# Reading a nanobody interface with a Paenibacillus DUF1617 protein

The target, a DUF1617 domain-containing protein from Paenibacillus: MKIKKFELEPFISYLHSLRLDRVDSRMRSRFKKILIDKYQVFTDELREINVDYTVKDSSGDPIIENDKWIFENNDERLKEIQDLSFEEIYIEQNEENKKMLLSVKESVLNRGPSELEGKDADVYDCLAEIVEQITYEDQ

The starting binder, a nanobody of 117 residues: QLQLVESGGGLVQAGGSLRLSCTASGSYDMMGWFRQGPGKEREFVASITTEGGTAYYVDSVKGRFTISRDNAKNTLYLQMNSLKSEDTAVYYCAALTEDDGRFIRHWGKGTRVTVSS

A model of the two together, with the target as the first chain:
């Protein structure tokens, strides 16, 4: 299954909010750890882009105004961030992952709030599309 | 919460033109258009930054498509000229917002563009 880097945080947050029985909760926690590890790599990559675009002082340190870094070429910085955020991570649908992924699919689709609106509905539609990629042949 | 409202999709003959619009309900750092063709993944088309106004395009639309903004109306435009059958897709308005080092992607519901021969 493919997940875009910008989808990682909403996915982790939604999984965290779910009320699950003990078996499904363990599967959610195992999957959430995989996503958190990938999210940490993504945040490190974002920091690297941001550092590359900081204006430096004479010592080579980023200049800070009003508790924020000052960027040069900010339009290019935003474009690189956009491109990075659309890169995909891959979670293999193998036999080892089968129980976990099928539990996560059921939980995401059916164990959240029965009524959704606004931003929460948009997040659900996105995550539902992602977990629908989970397709084991013996179903 | 940032809302994106799209319009301007439709059926058009090859070589024709369409103009897509997207109105945002709030602030953003970058806006753009992505598209999803039949059996394809969603792909980047064009984007423009709020402050600098720099436009970026995928190579396949350079010289045919023009992205622009009306700041007073908080509206993004995509002028699509010399349309080809390969431009047939659902076009999604998208916004990027930055808050405390976090980047949040916002999507419109999409508008369908069909290019007939």
């Amino acid at each position: 299954m493919k997940i875009k880097k910008f989808e990682l945080e909403p996915f982790i947050s939604y999984l965290h909010s779910l009320r699950l029985d003990r078996v499904d909760s363990r599967m959610r926690s195992r999957f959430k750890k995989i996503l958190i590890d990938k999210y940490q790599v993504f945040t490190d990559e974002l920091r690297e882009i941001n550092v590359d675009y900081t204006v430096k002082d004479s010592s080579g340190d980023p200049i800070i105004e009003n508790d924020k870094w000052i960027f040069e070429n900010n339009d290019e910085r935003l474009k690189e961030i956009q491109d990075l955020s659309f890169e995909e991570i891959y979670i293999e649908q193998n036999e080892e992952n089968k129980k976990m992924l099928l539990s996560v699919k059921e939980s995401v689709l059916n164990r959240g709030p029965s009524e959704l609106e606004g931003k929460d509905a948009d997040v659900y539609d996105c995550l539902a599309e992602i977990v629908e990629q989970i397709t084991y042949e013996d179903q | 919460q940032l809302q994106l409202v799209e319009s301007g999709g439709g059926l058009v003959q090859a070589g024709g033109s369409l103009r897509l619009s997207c109105t945002a309900s709030g602030s953003y750092d970058m806006m753009g258009w992505f598209r999803q063709g039949p059996g394809k993944e969603r792909e980047f088309v064009a984007s423009i930054t709020t402050e600098g106004g720099t436009a970026y395009y995928v190579d396949s639309v350079k010289g045919r498509f023009t992205i622009s903004r009306d700041n007073a109306k908080n509206t993004l435009y995509l002028q699509m000229n010399s349309l080809k059958s390969e431009d047939t897709a659902v076009y999604y308005c998208a916004a990027l917002t930055e808050d405390d080092g976090r980047f949040i992607r916002h999507w419109g519901k999409g508008t369908r563009v069909t290019v007939s021969s």

Residues are numbered sequentially along each chain, without an antibody numbering scheme. All structures and binding outcomes here were predicted by computer, and none was measured.

The site was largely helical. Target D75, R77, L78, K79, I81, Q82 and F86 presented a mixture of charged, polar and hydrophobic side chains, joined by F6, E9 and L46, with K2 and E88 on strands. Each trial altered the best design so far, called the reference, which at first was the starting binder.

## The loops facing target E9 and D75

Trial 1 combined G to N at position 53 with R to Y at position 102. Binder G53 had only grazed target D75, while R102 had formed a salt bridge with target E9. The paired substitutions greatly reduced predicted affinity and were dropped. The variant could not be placed reliably on the target, so there were no new contacts to interpret, and neither substitution could be blamed alone.

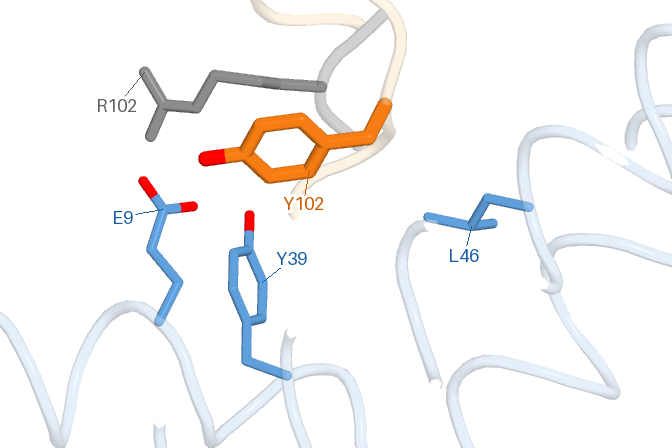
R to Y at position 102, overlaid on the earlier pose near target E9, Y39 and L46, with the old side chain gray, the new one orange and target residues blue. Here and below, any dashes link polar atoms that lie close in one sampled model; the text follows the consensus of the predictions, so the two can differ.

Trial 2 made two substitutions, Y to S at position 28 and T to S at position 54. Binder Y28 had made no consistent contact, whereas T54 had rested against target D75 and hydrogen-bonded to it. The pair strengthened predicted binding, and the variant became the reference. Binder S28 also lacked a lasting contact. S54 kept the interactions with target D75 and added a backbone hydrogen bond to it, while binder F44 left target K79. Removing threonine's methyl group may have let the loop settle closer to the aspartate, although this trial could not separate the two substitutions.

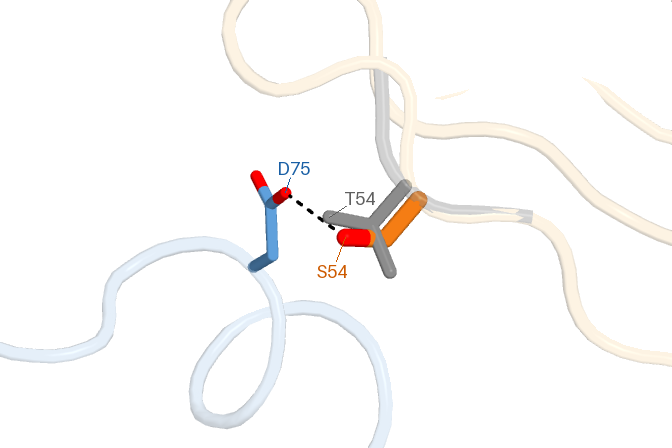
T to S at position 54, beside target D75.

## The surface around target I81 and F86

Trial 3 changed R to V at position 105. The arginine had lain against target F6 and F86 and hydrogen-bonded to target Q82. Predicted affinity was sharply diminished versus the reference, which stayed in place. No dependable pose emerged. A short, branched valine probably could not reach the aromatic rings as arginine's long side chain had, and it had no polar group to offer.

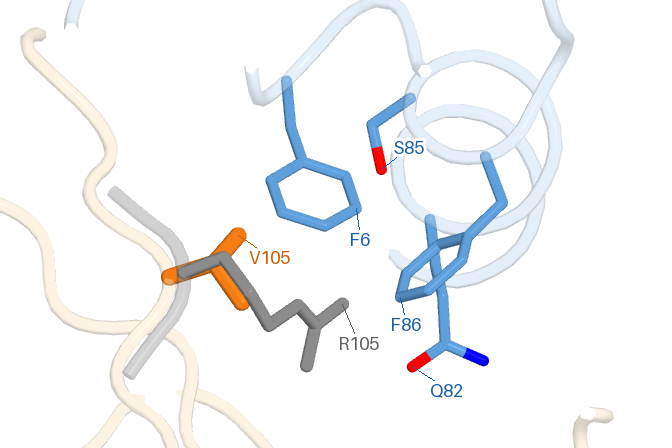
R to V at position 105, overlaid on the earlier pose with target F6, Q82, S85 and F86.

Trial 4 changed F to V at position 103, where the ring had contacted target L46 and I81. The thing to know about this substitution is that it strengthened the modelled interaction, so it was carried forward. Valine itself touched only target L46, but other contacts appeared: binder L96 met target Q82, binder E98 met target I81, and binder D99 formed a salt bridge with target K68. Removing a bulky ring may have allowed the surrounding loop to fit better.

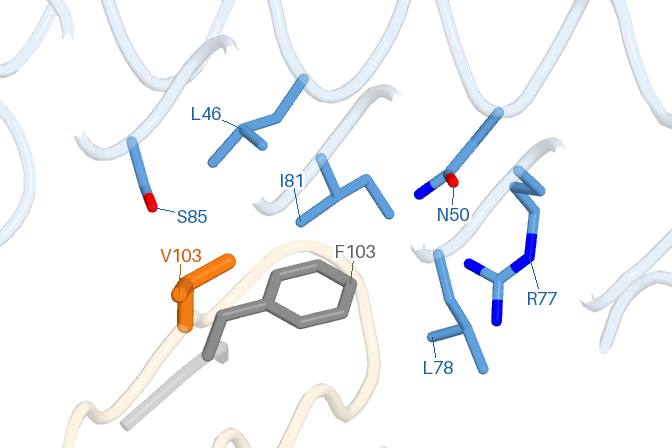
F to V at position 103, among target L46, N50, R77, L78, I81 and S85.

Trial 5 changed E to Y at position 98. The glutamate had formed a salt bridge with target R77 and leaned on target I81. As a result of the substitution, some predicted affinity was lost, and E98 stayed. Tyrosine contacted target L46, N50 and I81 and hydrogen-bonded to N50, while binder V103 reached target F42. However, the R77 salt bridge disappeared, along with the bridge from binder D99 to target K68 and the hydrogen bond from binder R105 to target Q82. The added packing apparently did not repay those polar losses.

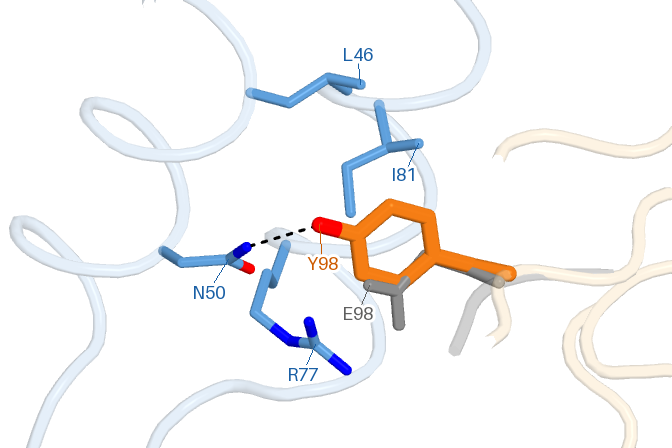
E to Y at position 98, with target L46, N50, R77 and I81.

Trial 6 changed R to W at position 105, replacing the arginine that touched target F6 and F86 and hydrogen-bonded to Q82. The substitution enhanced predicted affinity and entered the reference. Tryptophan lay against target F6, Q82, S85 and F86 and hydrogen-bonded to S85. Binder F44 gained contact with target Q82 and binder V103 with target I81, while binder M30 left target K79 and binder L96 left target Q82. The indole probably suited this patch because it combined a broad face for the phenylalanines with an NH donor for the serine.

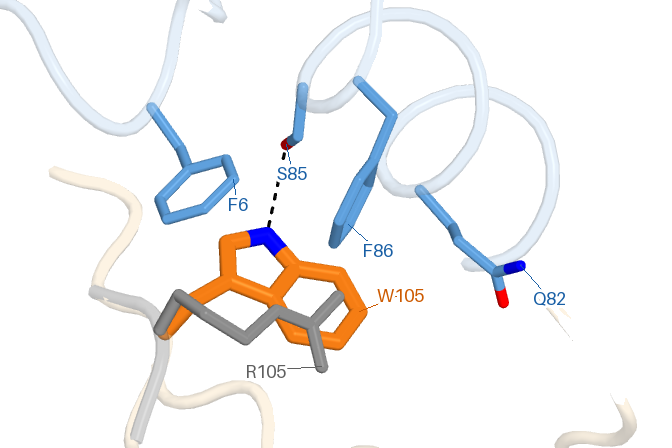
R to W at position 105, with target F6, Q82, S85 and F86.

## Target L78 and the aromatic patch

Trial 7 paired D to F at position 29 with T to Q at position 49. Both old residues had touched target L78, and T49 had also packed against and hydrogen-bonded to target D75. Together the substitutions weakened predicted binding severely, and neither was kept. Both new residues still met target L78, and Q49 touched target N74 and retained a hydrogen bond to D75. Yet the binder shifted. Its E41 gained a salt bridge with target K4, but its M30 and S47 lost their contacts with target Q82, and its S54 lost the backbone bond to target D75. Extra bulk at either position could have displaced it.

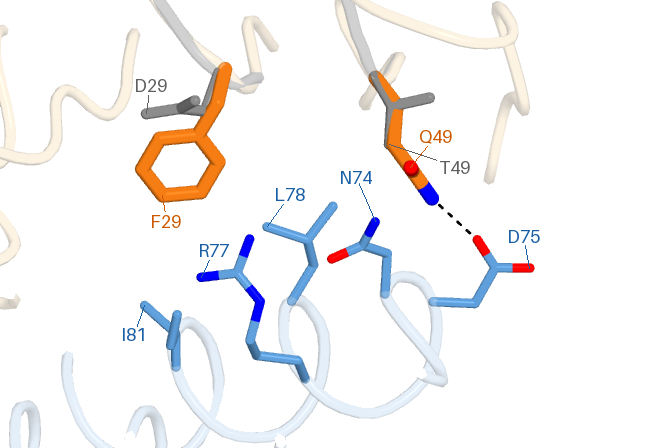
T to Q at position 49 and D to F at position 29, near target N74, D75 and L78, with the old binder overlaid on the new pose.

Trial 8 changed W to Y at position 105. Tryptophan had covered target F6, Q82, S85 and F86, with a hydrogen bond to S85. Computed affinity fell far below that of the reference, and W105 remained. Tyrosine still met target F6, S85 and F86, but lost the Q82 contact and the hydrogen bond. Its hydroxyl projects differently from an indole NH and may have been poorly placed to find a partner.

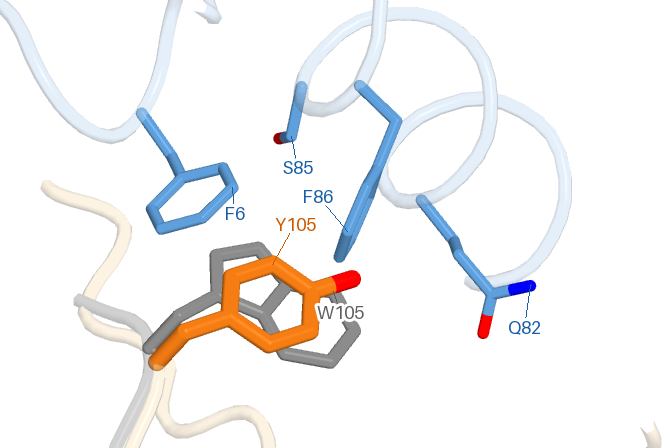
W to Y at position 105, beside target F6, Q82, S85 and F86.

## Loop contacts near target D75, E9 and S85

Trial 9 changed S to T at position 54, restoring the original residue. Serine had packed against target D75 and hydrogen-bonded to it, including through the backbone. The point to note is that this left the predicted interaction about the same, so S54 stayed. Threonine lost the backbone bond but kept the other contacts. That bond therefore seemed dispensable in this reference, a reason for caution in crediting it with the gain in trial 2.

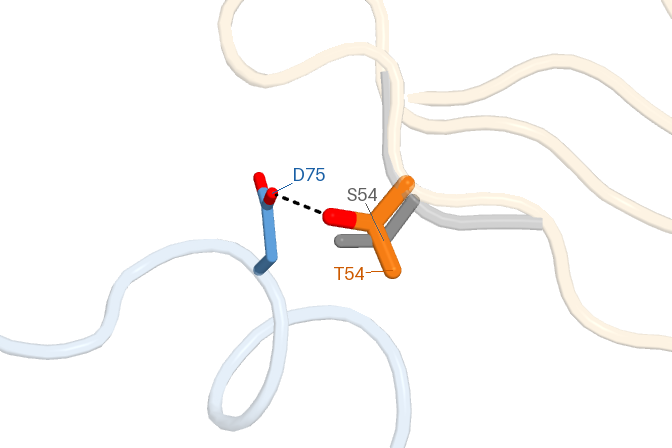
S to T at position 54, next to target D75.

Trial 10 changed R to L at position 102, where arginine had paired with target E9. Predicted affinity was neither appreciably gained nor lost as a result, and the reference stood. Leucine made no salt bridge and merely brushed target Y39. The bridge may have been worth little, as is common when water competes for both charges. Its loss alone was therefore an unlikely explanation for trial 1.

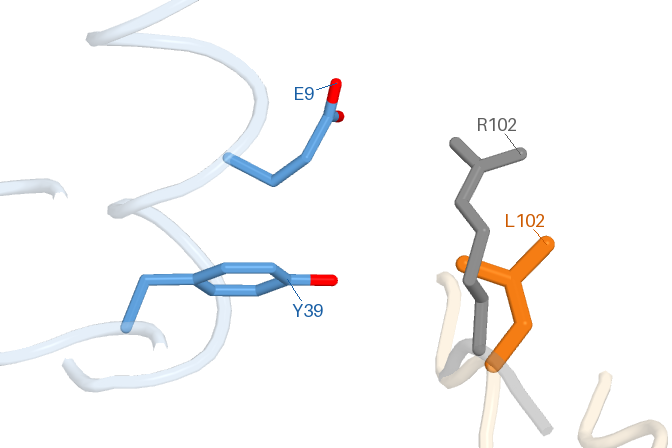
R to L at position 102, with target E9 and Y39.

Trial 11 changed W to F at position 105, again replacing the indole that contacted target F6, Q82, S85 and F86 and hydrogen-bonded to S85. The substitution reduced predicted affinity and was set aside. Phenylalanine touched the same residues without the hydrogen bond, while binder M30 regained target K79 and binder L96 regained target Q82. Together with the tyrosine result, this suggested that aromatic character was not enough. Tryptophan's larger surface, its donor geometry or both probably mattered.

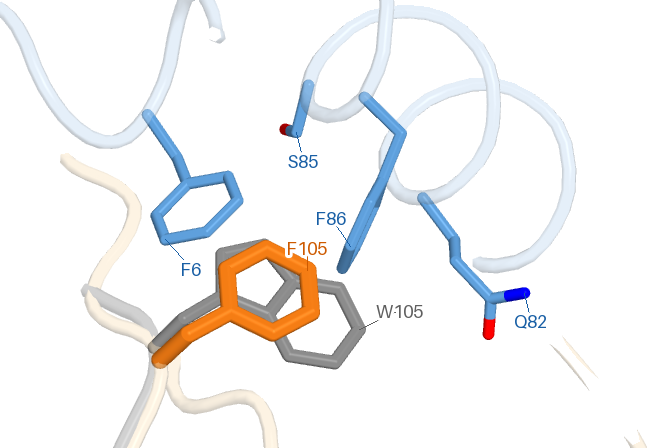
W to F at position 105, among target F6, Q82, S85 and F86.

Trial 12 changed H to Y at position 106, where histidine had no persistent target contact. Predicted affinity was retained at about the level of the reference, which kept H106. Tyrosine found no steady partner either, suggesting that this side chain contributed little despite being next to W105.

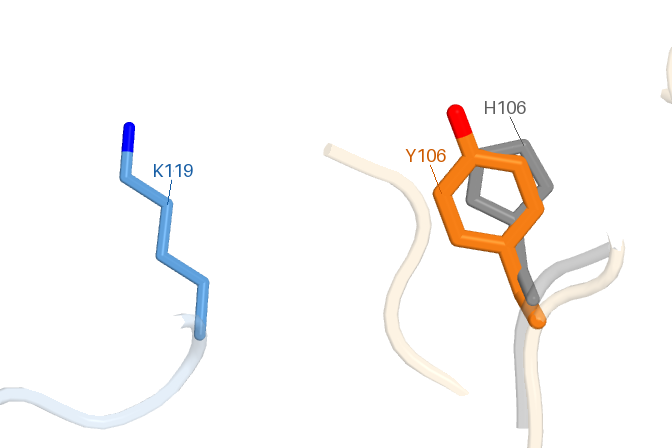
H to Y at position 106, with target K119.

## Along and beside the helix from target D75 to Q82

Trial 13 changed S to Y at position 47. The serine had hydrogen-bonded to target Q82. What matters about this substitution is that it greatly weakened the modelled interaction, and it was discarded. Tyrosine lost that bond and only skimmed target D75, and the pose moved. Binder K109 met target D122, but the backbone-mediated bonds from binder S54 and Y56 to target D75 vanished, as did the bridge from binder R102 to target E9. The ring was probably too large for the space that serine had occupied.

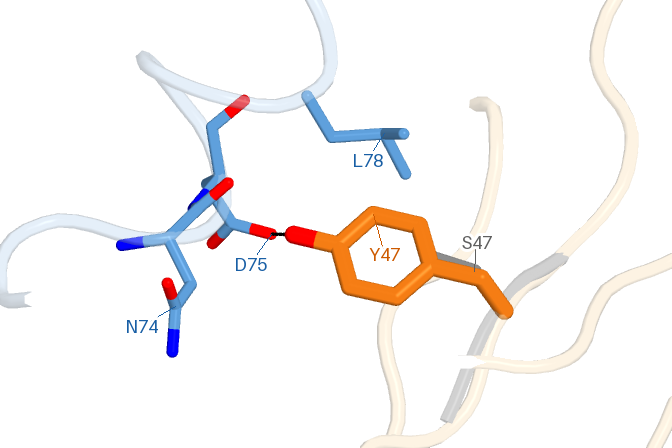
S to Y at position 47, near target N74, D75 and L78, with the old binder overlaid on the new pose.

Trial 14 changed T to Y at position 49. Threonine had touched target D75 and L78 and hydrogen-bonded to D75. As a result of this substitution, much predicted affinity was lost, so T49 stayed. Tyrosine contacted target D75, L78 and K79 but made no hydrogen bond. A short side chain seemed better able to place its hydroxyl by the aspartate. Size may also have mattered, since the glutamine variant in trial 7 kept a bond and still fared badly, though it carried a second substitution.

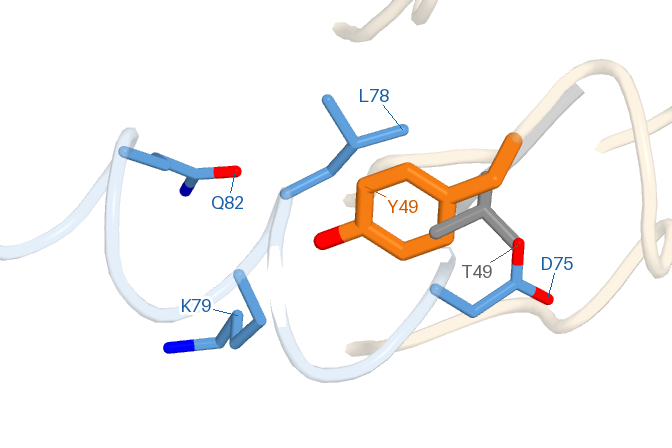
T to Y at position 49, with target D75, L78, K79 and Q82.

Trial 15 changed D to Y at position 99. In this reference the aspartate had no steady contact, despite its earlier bridge to target K68. The substitution was roughly neutral for predicted affinity and was not adopted. Tyrosine likewise found no lasting partner, although binder V103 gained contact with target F42. Position 99 probably lay too far from the surface for its chemistry to matter much.

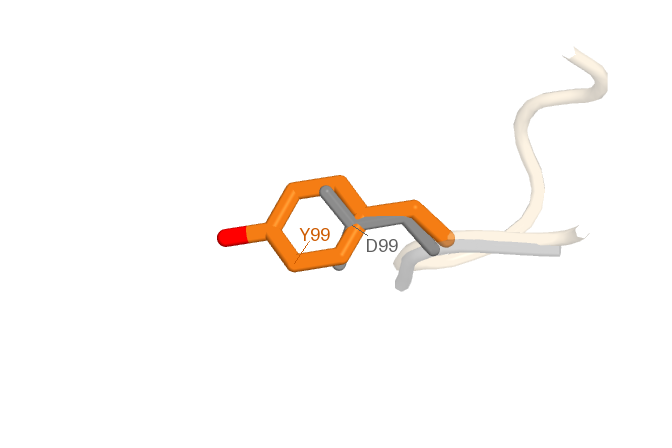
D to Y at position 99, with no target residue near enough to be drawn.

Trial 16 changed G to T at position 53, where glycine had lightly touched target D75. This left predicted binding essentially unchanged, and G53 remained. Threonine added a backbone hydrogen bond to target D75, but the contacts did not explain why that brought no benefit.

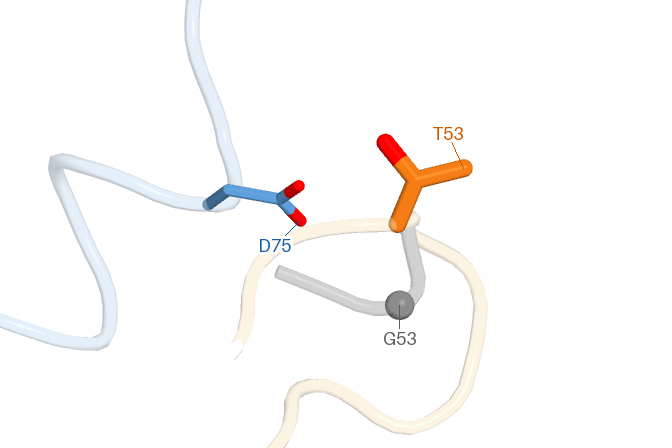
G to T at position 53, beside target D75.

Trial 17 changed M to H at position 30. Methionine had nestled against target L78 and Q82. Predicted affinity was greatly diminished versus the reference, so M30 was kept. Histidine preserved both contacts and added a hydrogen bond to target Q82, while binder D29 lost contact with target L78. These small changes hardly explained so large a drop. A rigid, polar ring may have fitted less well than flexible methionine and been more costly to bury.

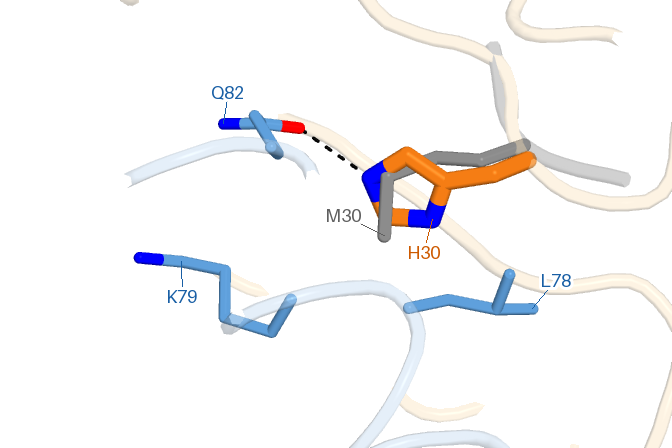
M to H at position 30, with target L78, K79 and Q82.

## The whole interface

The best design was the one made in trial 6, and its predicted binding was far better than that of the starting binder. It carried Y to S at position 28, T to S at position 54, F to V at position 103 and R to W at position 105, and its interface was modelled with confidence.

Its sequence: QLQLVESGGGLVQAGGSLRLSCTASGSSDMMGWFRQGPGKEREFVASITTEGGSAYYVDSVKGRFTISRDNAKNTLYLQMNSLKSEDTAVYYCAALTEDDGRVIWHWGKGTRVTVSS

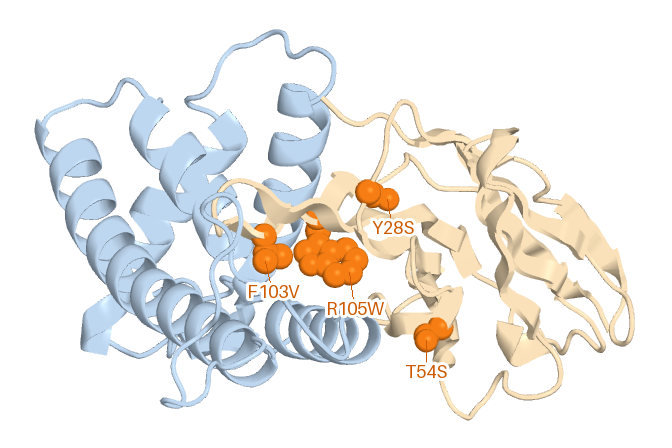
The final complex, with the target pale blue, the binder pale orange and the side chains that differ from the start as orange spheres.

The predictions favored a binder that covered target F6 and F86 with aromatic side chains, supplied by W105 and W107 with help from F34. At position 105, tryptophan, which also hydrogen-bonded to target S85, was preferred to arginine, phenylalanine and tyrosine, and valine fared very poorly. Beside target L46 and I81, they favored a compact valine over phenylalanine at binder position 103, with glutamate at 98 to pair with target R77.

Along the helix, they favored small hydroxyl-bearing binder residues: S47 for target Q82, and T49 with either serine or threonine at 54 for target D75. Flexible, nonpolar M30 suited target L78 and Q82. Binder positions 53, 99, 102 and 106 tolerated the single substitutions tried without improving. The changes to avoid, on these predictions, were bulky rings at 47 or 49, histidine at 30 and tyrosine at 98, along with the pairings of N53 with Y102 and F29 with Q49.